The starting design is an antibody Fv that sits across the N-terminal helix of Phytoplasma ribosome-binding factor A and a neighbouring loop.

Target: MKNISIQRRTSLIKELMVGIINNVIQNDQIGHISITDVELSNDLSFSTIYYTILKDSKENLLLVANLIKENKKRIRSQLANELKQIKKIPDLIFKYDRSYEEGAKIDKILKDLKE

Starting Fv: VH: EVQLVESGGGLIQPGGSLRLSCAASGLTISSSVLSWVRQAPGKGLEWVSVIEPDGSTNYADSVKGRFTISRDNSKNTLYLQMNSLRAEDTAVYYCAREYFVLWSWGQGTLVTVSS VL: DIQMTQSPSSLSASVGDRVTITCQASQDIILFLNWYQQKPGKAPKLLIYDASNSLTGVPSRFSGSGSGTDFTFTISSLQPEDIATYYCQQHESDPLTFGQGTRLEIK

Modelled complex:
Amino acid sequence: MKNISIQRRTSLIKELMVGIINNVIQNDQIGHISITDVELSNDLSFSTIYYTILKDSKENLLLVANLIKENKKRIRSQLANELKQIKKIPDLIFKYDRSYEEGAKIDKILKDLKE
Amino acid sequence: EVQLVESGGGLIQPGGSLRLSCAASGLTISSSVLSWVRQAPGKGLEWVSVIEPDGSTNYADSVKGRFTISRDNSKNTLYLQMNSLRAEDTAVYYCAREYFVLWSWGQGTLVTVSS
Amino acid sequence: DIQMTQSPSSLSASVGDRVTITCQASQDIILFLNWYQQKPGKAPKLLIYDASNSLTGVPSRFSGSGSGTDFTFTISSLQPEDIATYYCQQHESDPLTFGQGTRLEIK
Repeated sequence: MKNISIQRRTSLIKELMVGIINNVIQNDQIGHISITDVELSNDLSFSTIYYTILKDSKENLLLVANLIKENKKRIRSQLANELKQIKKIPDLIFKYDRSYEEGAKIDKILKDLKE
Repeated sequence: EVQLVESGGGLIQPGGSLRLSCAASGLTISSSVLSWVRQAPGKGLEWVSVIEPDGSTNYADSVKGRFTISRDNSKNTLYLQMNSLRAEDTAVYYCAREYFVLWSWGQGTLVTVSS
Repeated sequence: DIQMTQSPSSLSASVGDRVTITCQASQDIILFLNWYQQKPGKAPKLLIYDASNSLTGVPSRFSGSGSGTDFTFTISSLQPEDIATYYCQQHESDPLTFGQGTRLEIK
């Protein structure tokens, strides 16, 4: 269930996170990190941040995942700084958005193609 | 410092029109959820209208078709166009901004609708 | 529309008393309830969001609890400056709606 309070919070986190993540993680190989969706858990304690990169080679996917892991604390700290009066900022979970990739994979499975 | 300053209130006859303004400073209205909330003399608070960052709007049933919320992002100003005013619209009108769960309020402007 | 019913409508208490105000929603709003304080001639001030979370700078004597349809706002030890009208407000869905208010006075 997505209520108006959740919609407003996830929309704001999405807007802020684009700036925050690209300020914290600056890597020419990765380029710009796009935020495609944001979710909040039912108890509001976790926020899942879905991201993509344009050049999504296997090497780059591992690199961006590692950079996010290494910088997660800094990213959360900058979000908390944007929301100074809020005592409880959600913990952040980052997931690569595989929506387009999953669609193509599903199409291949439906064709029942196996090498 | 966040400031919201309402203006445009006054005395008007039933059937008349007024436009309220809310000048914002210390915040960017284009990224904020902005509302008008009114309070009749000696009465409680009534939410009137909202505009979302994406420009979508909503209204209380009591004002639908008569009131129009809008904003000018270049002037960092929120507006409420009030048409076909009735005696029951008499109230202090507050401009309010939600950023995450933080609500900031102006000091209000009085609208009196009386013959 | 979600109706919010506060109890009591008015309340007199002595400095140091524990004060309790309740708010009932006409349908399940999970935890999406705010508490506001409004002093005479002033705009409302948000104290508690999401039923139980105080904003930074809000005195610790103010607290909130509850979920679903039944919510409670508590002042653990009433102070003279707490004279105000208190409102609950749901933010689960539009239109956002307020309780009718509870006027708090010092005996």

Structures and binding changes alike are computed predictions, not measurements. Numbering is sequential along each chain, with H: and L: marking heavy and light residues and target residues left unprefixed.

CDR-H3 lays H:F100 against R9 and a hydrophobic patch formed by L12, I13, L83 and I86. H:E52, H:E98 and L:D94 make salt bridges with R8, while L:D50 pairs with R9. Backbone hydrogen bonds tie L:E92 to I4 and L:T56 to Q85.

Introduced into the starting design, L:H91D produces no net change in predicted binding. This CDR-L3 histidine rests against S5 and hydrogen-bonds to it. Aspartate does both and adds a backbone bond, but the H:E98 bridge to R8 and the H:V101 contact with I86 disappear, perhaps cancelling any benefit.

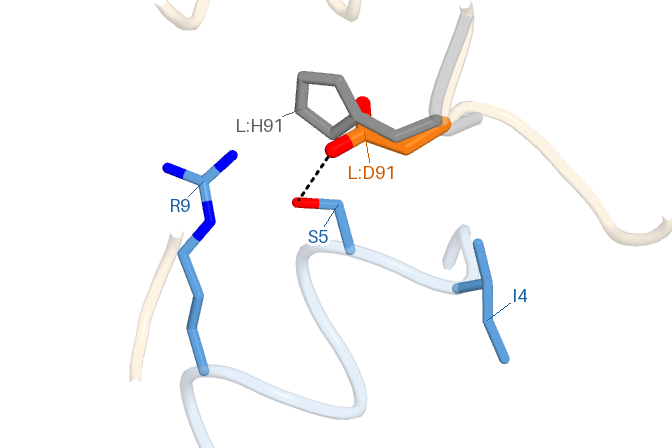
L:H91D beside I4, S5 and R9, with the old side chain gray, the new one orange and target residues blue. In every panel, a dashed line is a polar contact in that particular model; the text follows the consensus of the predictions, so the two can differ.

The H:F100W mutant is predicted to bind no differently from the current lead, still the starting design. Tryptophan keeps the phenylalanine's contacts and also reaches P90, so the patch seems to accept a larger ring without rewarding it.

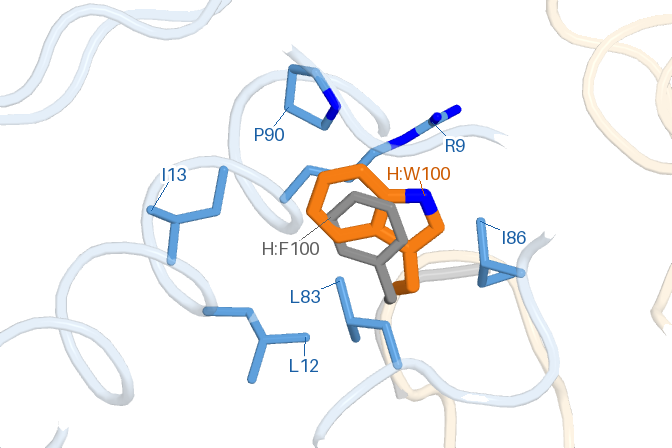
H:F100W among R9, L12, I13, L83, I86 and P90.

Following L:L96G, the target is expected to be bound far worse. This CDR-L3 leucine only grazes R8, yet the mutant cannot be placed reliably on the target. Direct contacts don't explain that; I suspect the leucine supports the surrounding loops.

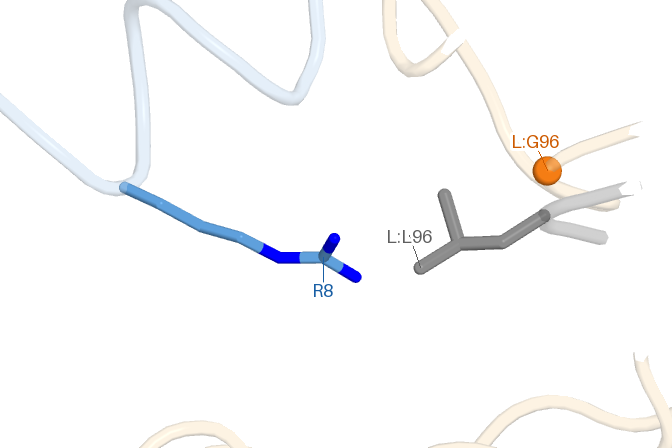
L:L96G shown with R8.

My read on the prediction for L:S93A is probably no real difference in affinity. Serine and alanine both just brush I4 from CDR-L3, suggesting that the hydroxyl contributes little.

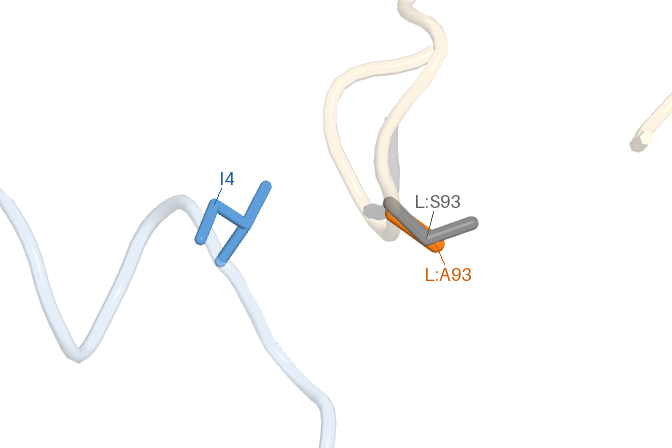
L:S93A shown with I4.

With L:E92L in place, predicted binding is stronger, and this mutant becomes the current lead. Both residues lie against N3 and make the backbone bond to I4, so the contacts leave the gain unexplained. Possibly leucine is easier to shield from water here than a carboxylate with no salt bridge.

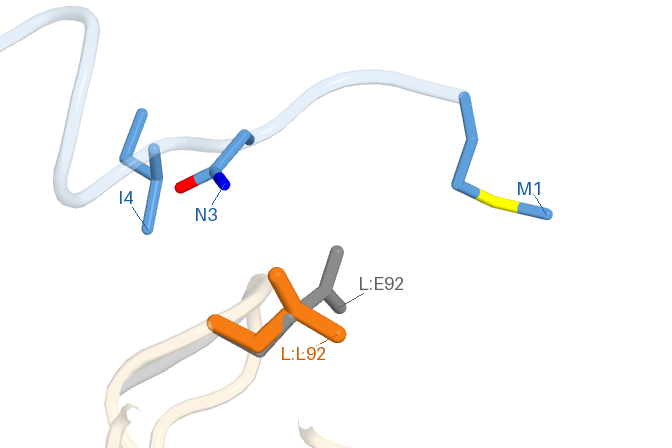
L:E92L beside M1, N3 and I4.

Together, H:E98I, L:H91D and L:L92A have essentially no effect on modelled binding and are not kept. Isoleucine in CDR-H3 gives up the R8 salt bridge, aspartate bonds to S5 through its backbone, and alanine loses the N3 packing while holding the I4 bond. Gains and losses could be masking each other.

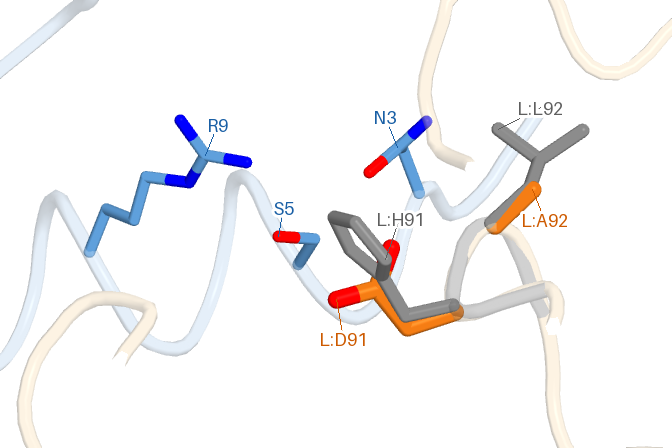
L:L92A and L:H91D with N3, S5 and R9.

Introduced alone into the current lead, L:H91D produces a predicted loss in binding. This time aspartate scarcely reaches I4 or S5, and the S5 hydrogen bond goes, along with the H:E98 bridge to R8 and L:T56 packing against Q85. Both mutants that tolerate this aspartate have a backbone bond to S5, so keeping some hold on that serine may be what matters.

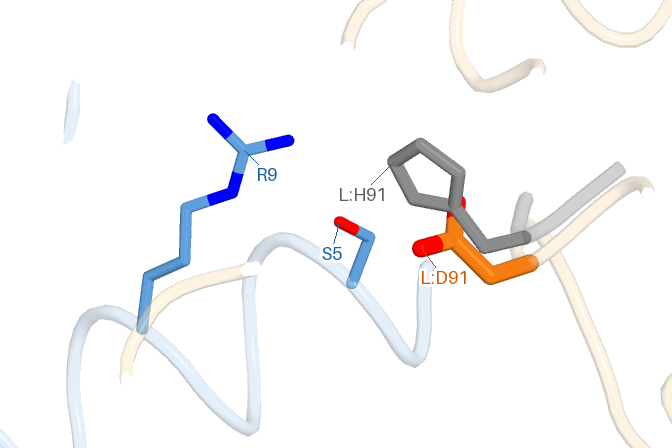
L:H91D beside S5 and R9.

The H:S31T mutant matches the current lead in computed binding. Threonine's extra methyl turns a glancing CDR-H1 contact with E15 into packing, apparently too small a change to count.

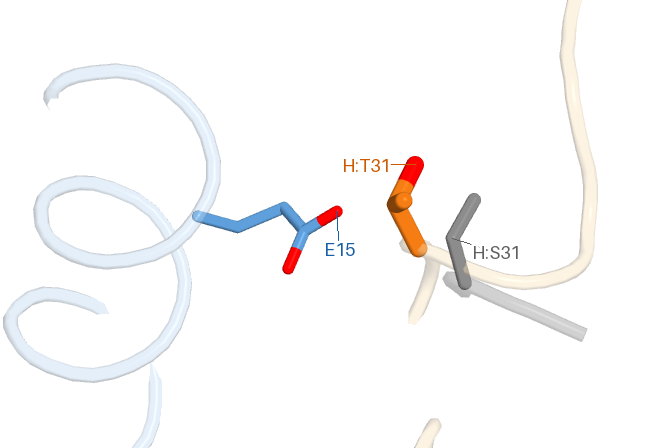
H:S31T shown with E15.

Following L:L96K, the target is predicted to be bound far worse. Leucine only skims I4 and R8, but with lysine no trustworthy complex emerges. A positive charge near R8 may hurt, though the similar result with glycine points to a need for the leucine's hydrophobic bulk.

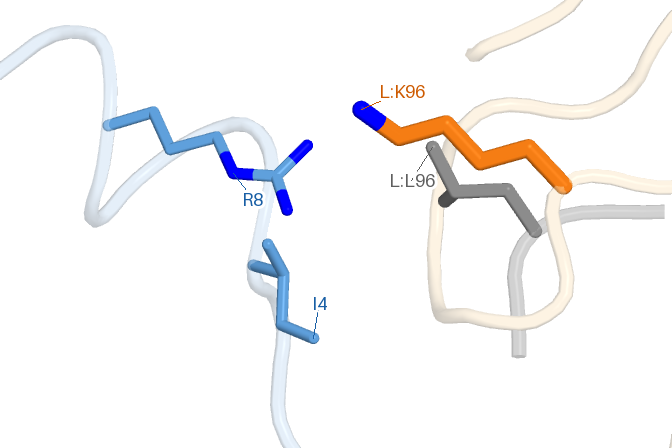
L:L96K shown with I4 and R8.

For L:F32Y, I read the prediction as probably no real change in affinity. The CDR-L1 ring stays against N3, S5 and I6, gaining a hydrogen bond to N3 and losing contact with L44. It looks like an even trade.

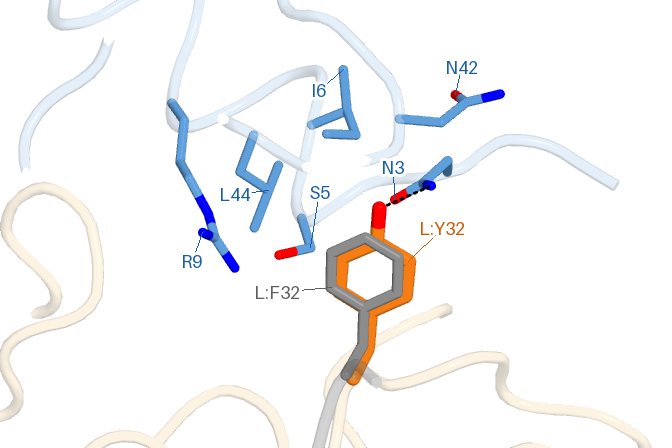
L:F32Y among N3, S5, I6, R9, N42 and L44.

With H:V101A in place, modelled binding is about the same as for the current lead. The shorter CDR-H3 side chain largely lets go of R9. Elsewhere, hydrogen bonds from L:S54 to K87 and from L:T56 to Q85 vanish, while L:Y49 finds the K87 backbone and H:E52 settles against R8, which may compensate.

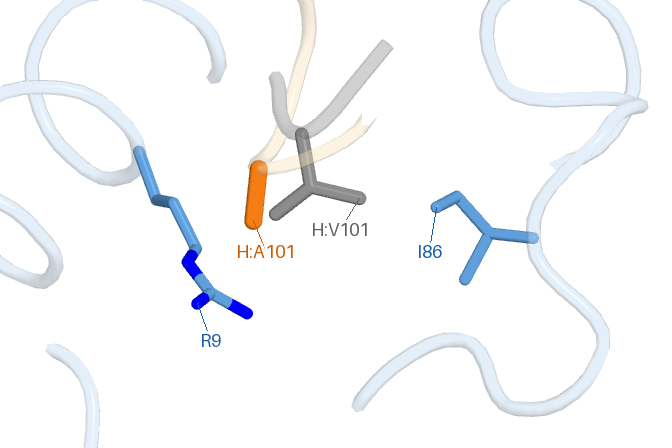
H:V101A shown with R9 and I86.

L:S93R has no appreciable effect on predicted binding. Serine makes only marginal contact with K2 and I4, and arginine merely adds a light touch on M1. As with alanine, the position seems indifferent to its side chain.

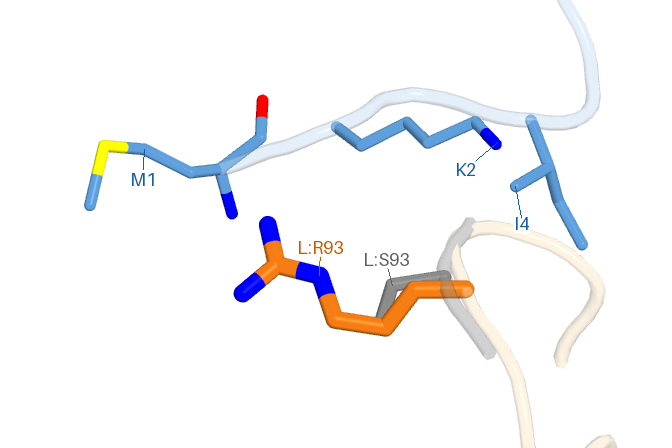
L:S93R beside M1, K2 and I4.

Introduced together into the current lead, H:F100H, L:S54I and L:L92V produce a large predicted loss in binding. Histidine no longer reaches I13, isoleucine in CDR-L2 forfeits the K87 hydrogen bond, and valine loses the N3 packing. L:T56 also loosens its hold on Q85, although L:Y49 gains a bond to the K87 backbone. A smaller, polar ring on the hydrophobic patch is a plausible culprit, but none of these replacements is tested alone.

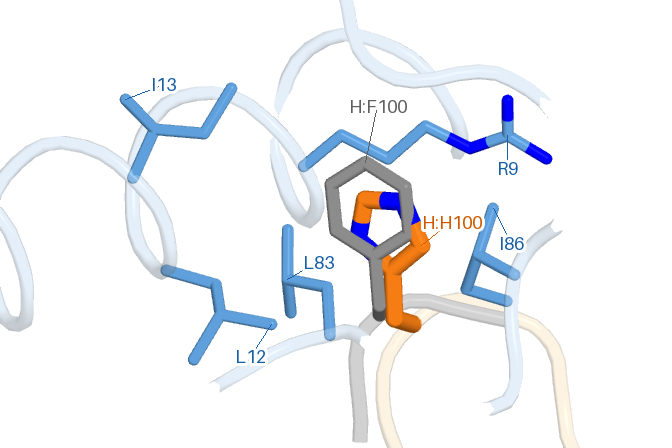
H:F100H among R9, L12, I13, L83 and I86.

The mutant combining H:F100W, H:L102M and L:L31F is a stronger predicted binder and becomes the current lead. Tryptophan again extends to P90, methionine keeps CDR-H3 against Q85 and I86, and phenylalanine keeps CDR-L1 against L44. Nearby, H:Y99 gains a hydrogen bond to E82, while L:F32 leaves L44. The side chains may fill the interface better together; tryptophan alone is neutral in the starting design, and I can't assign individual credit.

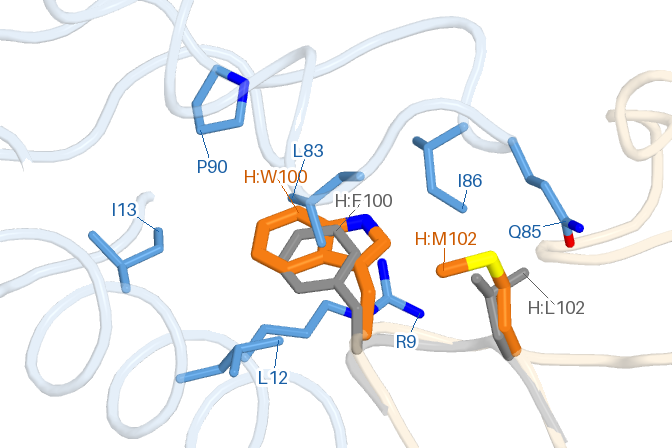
H:F100W and H:L102M with R9, L12, I13, L83, Q85, I86 and P90.

My read on H:E98L is a gain in predicted affinity, and it is carried into the current lead. The salt bridge to R8 gives way to packing against the same arginine. Since H:E52 and L:D94 already pair with that charge, another buried acid may cost more in desolvation than it returns. Isoleucine here hardly reaches R8, though its accompanying replacements blur the comparison.

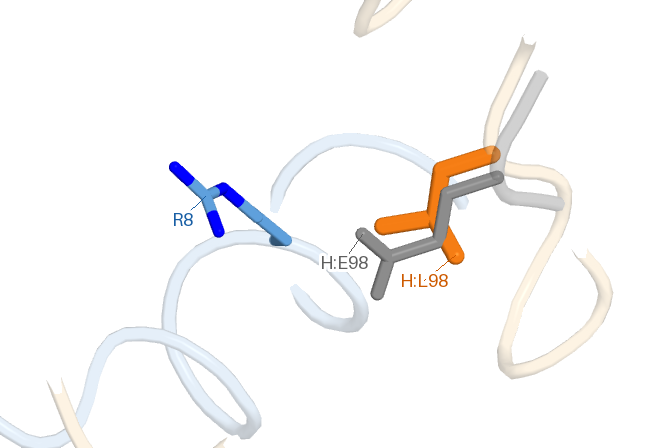
H:E98L shown with R8.

H:M102S weakens predicted binding, so methionine stays. Methionine lies against Q85, whereas serine makes no lasting target contact. The rest of CDR-H3 shifts too: H:Y99 picks up R8 and E15 but loses L83, H:W100 trades I13 for S5, and H:L98 leaves R8. A long nonpolar side chain here probably helps seat the whole loop.

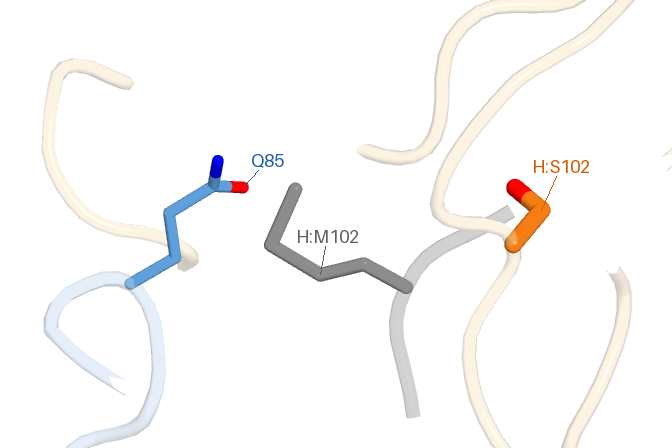
H:M102S shown with Q85.

The best design overall carries H:E98L, H:F100W, H:L102M, L:L31F and L:E92L. It is predicted to bind far better than the start, with a confidently modelled interface.

Final Fv: VH: EVQLVESGGGLIQPGGSLRLSCAASGLTISSSVLSWVRQAPGKGLEWVSVIEPDGSTNYADSVKGRFTISRDNSKNTLYLQMNSLRAEDTAVYYCARLYWVMWSWGQGTLVTVSS VL: DIQMTQSPSSLSASVGDRVTITCQASQDIIFFLNWYQQKPGKAPKLLIYDASNSLTGVPSRFSGSGSGTDFTFTISSLQPEDIATYYCQQHLSDPLTFGQGTRLEIK

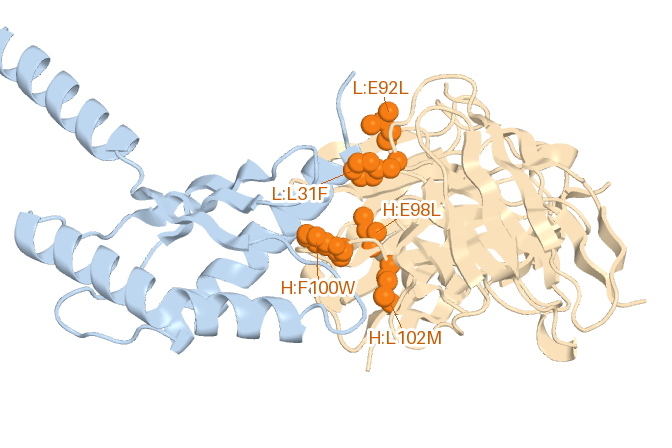
The final complex, with the target pale blue, the binder pale orange and side chains that differ from the start as orange spheres.

For this target, the predictions favor a hydrophobic CDR-H3: a large aromatic at H:100 over L12, I13, L83 and I86, H:Y99 alongside it, leucine at H:98 against R8, and a long nonpolar residue at H:102 against Q85. On the light chain they favor leucine at L:92 and histidine at L:91 along the target's N-terminus, with either phenylalanine or tyrosine at L:32. The best design also retains the acids H:E52, L:D94 and L:D50 facing R8 and R9, and the L:T56 bonds to Q85, although none of these positions is varied.

H:31, H:101 and L:93 tolerate the replacements tried but gain nothing from them. The predictions argue against glycine or lysine at L:96, despite its slight contact with the target, and against serine at H:102 or an aspartate at L:91 that releases S5. Less certainly, they also disfavor a small polar ring at H:100.